User: Here are a target, a STAS domain-containing protein from Streptomycetaceae, and a 75-residue minibinder.

Target: MASFDRIAPPVAPAPDLKACTASAGEAVTCSFAGNLHLDSEDQVGLTLREAIGRRPAVLAVDLSAVQVFTSSGLNALLVARRAAHAEGVPMVLVAPSRSVWRVLQITEAHLVLPVFPTVEQALAHQGASNRGASPSPSDAYGV

Starting binder: DFKKMSKEEAESLVEKIKKSFKSKSELEKFRRELLRAQVEGDESAEAFKSFFGPGFSAEQIFKLLFEIIIMLFDD

How does the binder sit?

Advisor: All structures and outcomes here are computed predictions about the interface, not measurements. The binder's helices 2 and 3 cover a mostly helical target surface. Binder L35, F66, I70 and F73 meet a hydrophobic patch including target L74, L78, V103 and I106, bordered by salt bridges to target E41, R102 and E108. Each trial mutates the running best, initially this design, and is compared with it.

User: Is R31I predicted to enhance affinity, reduce it, or be neutral?

Advisor: Reduce it sharply. In helix 2, R31 forms a salt bridge with target E108 and a hydrogen bond to the target's I106 backbone. Isoleucine can make neither, and no reliable binding pose emerges.

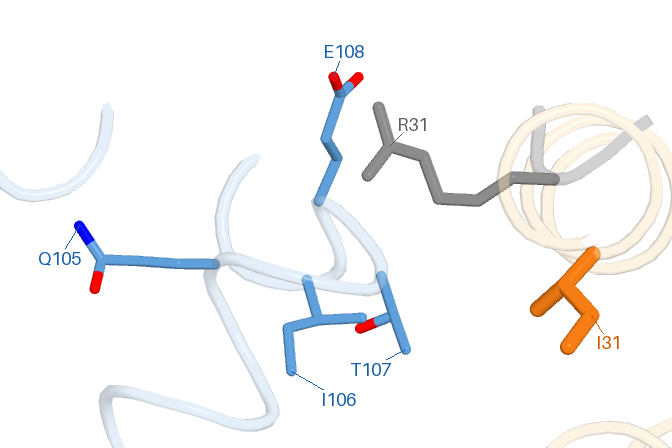
R31I near target I106, T107 and E108, with the old side chain gray, the new orange and target residues blue. Throughout, dashed lines are the polar contacts of just the one model drawn; the text follows the consensus of the predictions, so the two can differ.

User: Does R31M sacrifice predicted binding strength?

Advisor: Yes, heavily, again leaving the pose uncertain. Methionine is long and flexible but uncharged, which suggests that reach cannot replace arginine's polar tip.

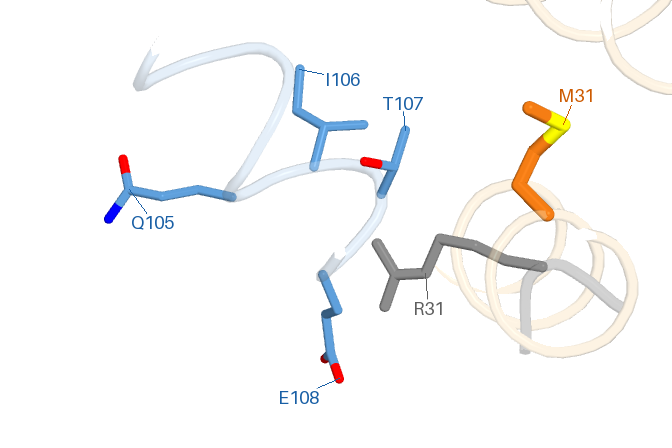
R31M beside target I106, T107 and E108.

User: What would you anticipate from L35A/E59R/K63E/E67Q?

Advisor: A steep predicted decline, with no dependable pose. Alanine shortens the side chain touching target L78 and A109, while K63E puts an acid where lysine paired with target E41. Either could hurt, but neither is isolated.

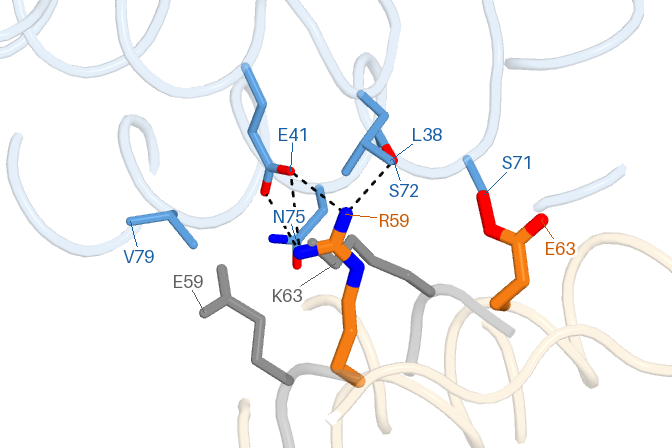
K63E and E59R near target E41, S72 and N75.

User: How would you classify E67Q alone?

Advisor: Neutral in the prediction. On helix 3, glutamine keeps glutamate's hydrogen bonds to target S71 and its backbone, so the charge seems dispensable. The running best stays.

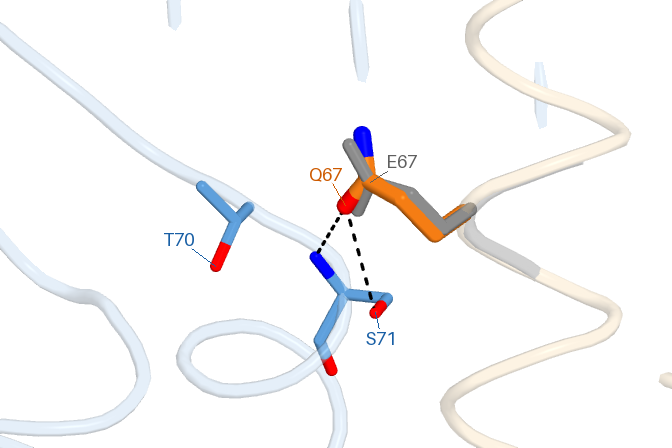
E67Q beside target T70 and S71.

User: Does R31N/G41Q/K63R/F66M cost binding strength?

Advisor: Yes, predicted strength drops greatly, and the binder has no trustworthy placement. Asparagine is probably too short for R31's bonds, and methionine replaces the ring against target L74 and T107. The mutations' separate shares are unknown.

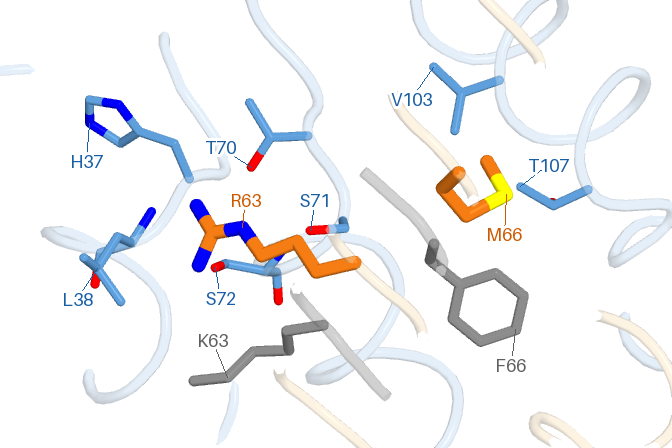
K63R and F66M near target S71, S72 and T107.

User: What should I expect from D75E?

Advisor: Essentially no predicted change. The binder's terminal aspartate only grazes target R102, and glutamate finds no lasting partner, so little seems at stake. It is not kept.

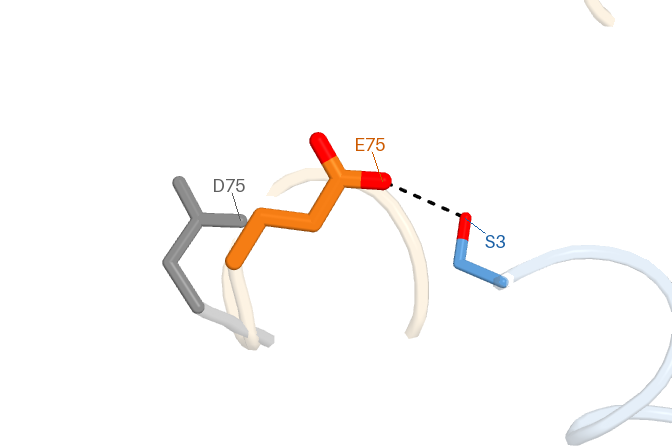
D75E with target S3.

User: Where does I69M fall for affinity?

Advisor: It is predicted to reduce affinity. Both side chains on helix 3 merely brush target I106, and binder R31 and R32 actually gain contacts, so the interface does not explain the loss.

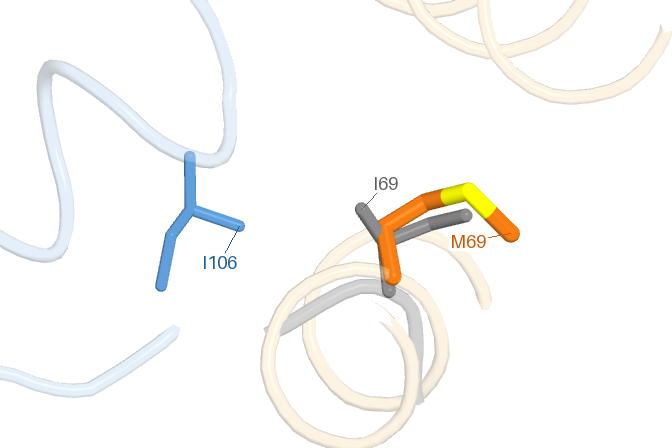
I69M near target I106.

User: Does L35I/I70L/D74W/D75G give up binding strength?

Advisor: Yes, in the prediction. Binder residue 35 trades target L78 for V112, and residue 70 trades target S71 for I106. Tryptophan reaches target V103 but forfeits the R102 salt bridge, while binder D1 loses hydrogen bonds to target T70 and S72. The new hydrophobic contacts may not repay the polar losses.

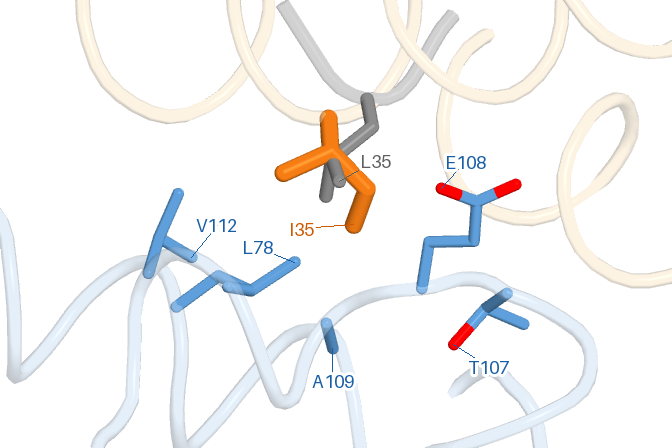
L35I among target L78, E108, A109 and V112.

User: What would E40A do?

Advisor: Leave predicted binding about the same, and the running best with it. Either residue on helix 2 only skims target R82, so the acid apparently adds little.

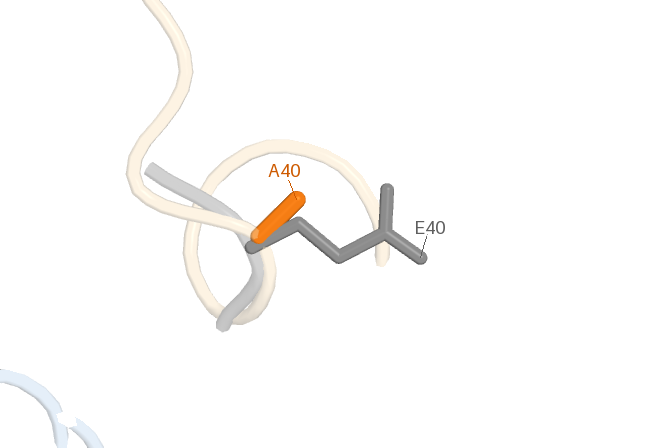
E40A, with no target residue close enough to draw.

User: Is I69H enhancing, reducing or neutral?

Advisor: Strongly affinity-reducing in the model, with no settled pose. I69 hardly meets the target, so with methionine also faring worse, isoleucine's shape may support the binder's own fold.

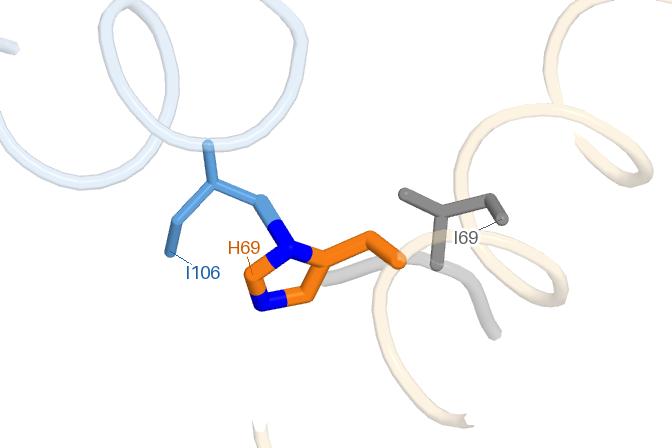
I69H near target I106.

User: Is strength sacrificed with R31L/R32H/K63T/I70T?

Advisor: Yes, predicted binding falls steeply and the pose is unresolved. The binder gives up the positive charges facing target E108 and E41, and threonine brings a hydroxyl toward target V103. Blame cannot be apportioned.

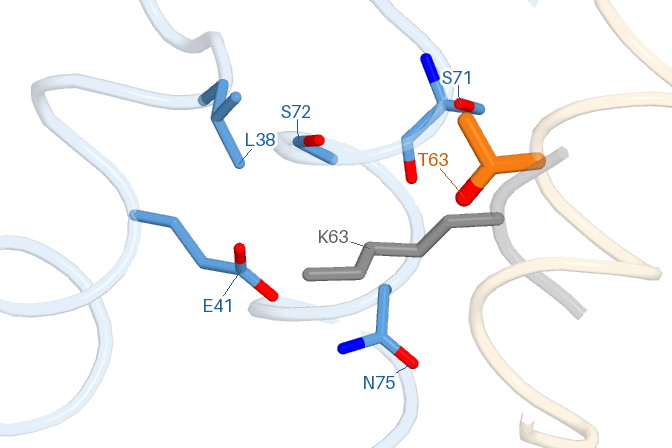
K63T near target E41, S71, S72 and N75.

User: What do you anticipate for R32I?

Advisor: A large predicted decline, without a credible pose. R32 on helix 2 also forms a salt bridge with target E108, and losing that charge is a plausible cause.

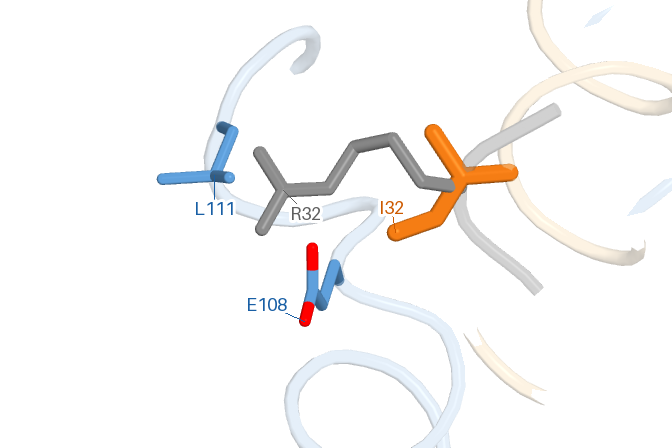
R32I near target E108 and L111.

User: How does E59Q classify?

Advisor: As affinity-enhancing in the prediction. On helix 3, E59 hydrogen-bonds to target N75 but lies near the likewise negative target E41. Glutamine keeps the bond and drops the charge, probably relieving repulsion. This becomes the running best.

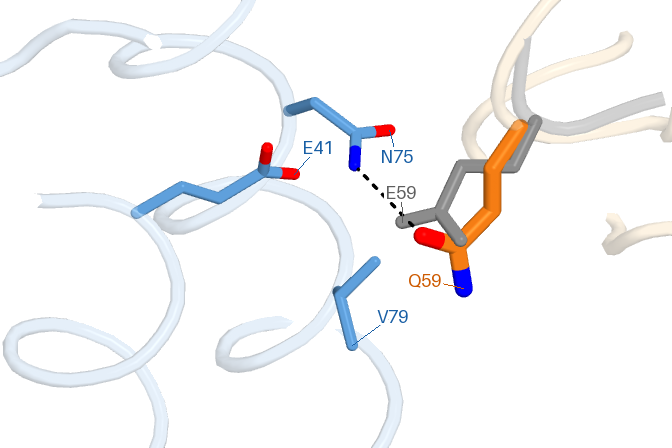
E59Q beside target E41, N75 and V79.

User: Does R31K/F66M/E67F/I70A sacrifice strength?

Advisor: Yes, a great deal is predicted lost, and no convincing pose remains. Lysine retains charge, but phenylalanine cannot hydrogen-bond to target S71 as E67 does, and F66M and I70A thin the hydrophobic face. Lysine's own effect stays unknown.

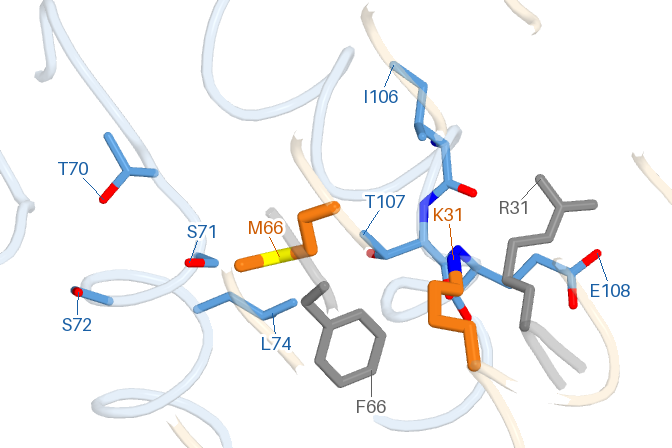
R31K and F66M near target L74, I106, T107 and E108.

User: What outcome would Q38M bring?

Advisor: A predicted decline. On helix 2, methionine still touches target L78 and keeps the backbone hydrogen bond to target R82. It rests against target N75 without glutamine's hydrogen bond, which may explain the cost.

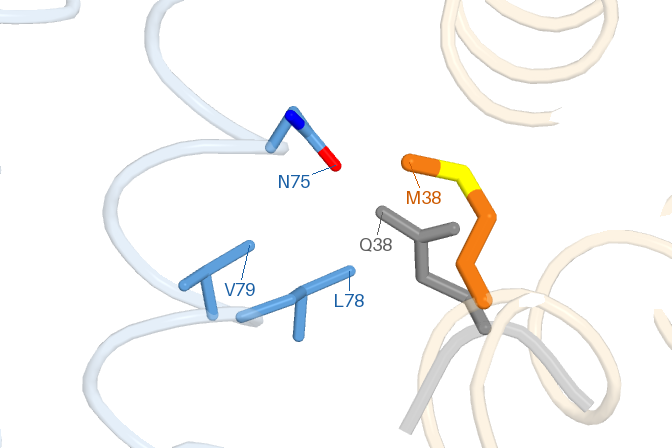
Q38M beside target N75, L78 and V79.

User: How would you class R32N/E40G/E67Y/D74G?

Advisor: As strongly reducing predicted affinity, with the pose in doubt. R32 only grazes target E108 in the running best, but glycine removes D74's salt bridge to target R102, and tyrosine may fit poorly at target S71. No single cause is established.

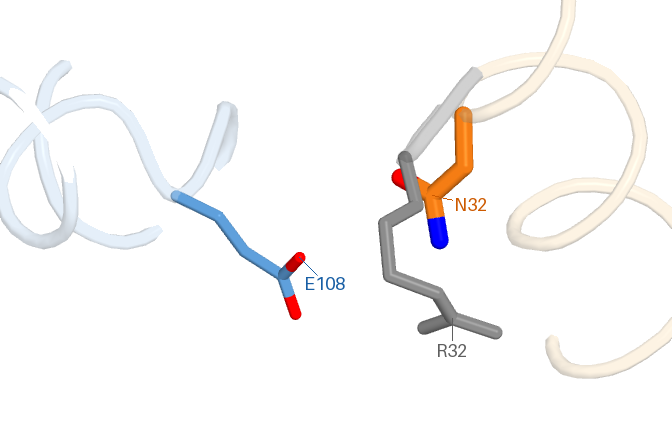
R32N near target E108.

User: Does F30L cost any strength?

Advisor: No, predicted strength improves, making this the running best. Neither side chain on helix 2 keeps contact with the target, but binder F66 now reaches target L78. The smaller leucine may let the helices settle differently.

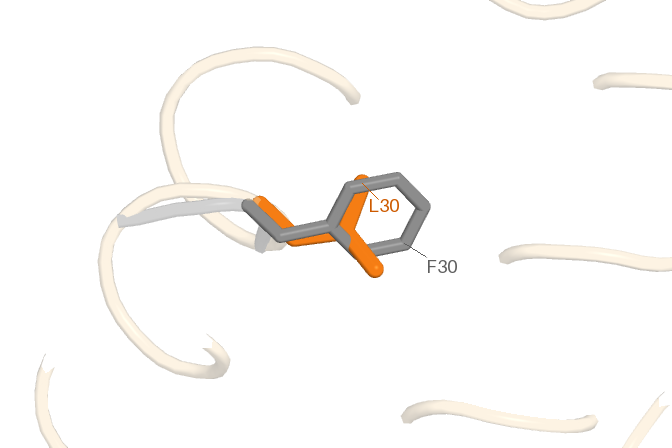
F30L, with no target residue close enough to draw.

User: What would you expect from F2D/A10F/Q38M/E40N?

Advisor: A predicted improvement, so it becomes the running best. Binder residue 2 leaves target L38, F10 on helix 1 stays off the interface, and N40 skims target R82. M38 again lacks the hydrogen bond to target N75. Binder V39 takes over target L78 from L35 and residue 38, while contact with target V112 disappears. These shifts do not clearly explain the gain, and Q38M alone hurt earlier, so no single mutation earns credit.

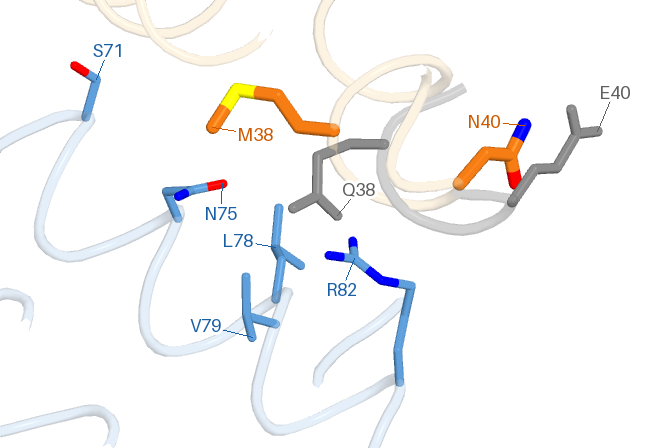
Q38M and E40N near target N75, L78 and R82.

User: Which design is best overall, and what does this target want?

Advisor: The best carries F2D/A10F/F30L/Q38M/E40N/E59Q, with a confidently modelled interface and predicted binding far better than the start.

Final binder: DDKKMSKEEFESLVEKIKKSFKSKSELEKLRRELLRAMVNGDESAEAFKSFFGPGFSAQQIFKLLFEIIIMLFDD

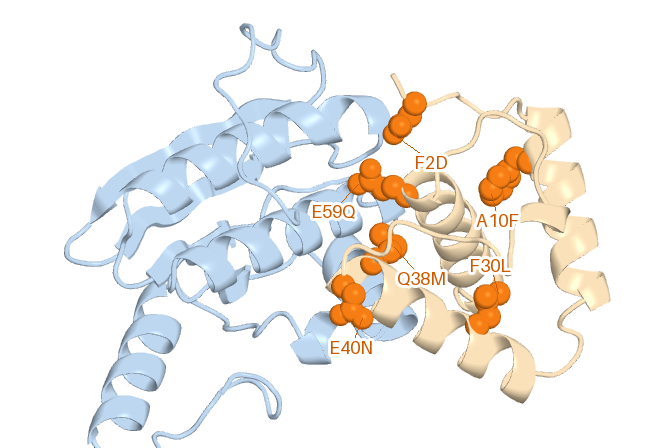
The final complex, with the target pale blue, the binder pale orange and side chains that differ from the start as orange spheres.

The predictions favor a hydrophobic center, with binder L35 against target A109, V39 against L78, F66 against L74, I70 against V103 and F73 against I106, though none is tested alone. Around it they favor arginine at binder 31 and 32 toward target E108, and glutamate or glutamine at 67 for target S71. The best design also retains binder K63 and D74, paired with target E41 and R102.

Near target E41 and N75, neutral glutamine at binder 59 is preferred to an acid. Away from direct contact, the predictions favor leucine at 30 and isoleucine at 69, while 40 and 75 tolerate the changes tried singly. They argue against hydrophobic replacements for the two arginines, methionine or histidine at 69, and Q38M on its own.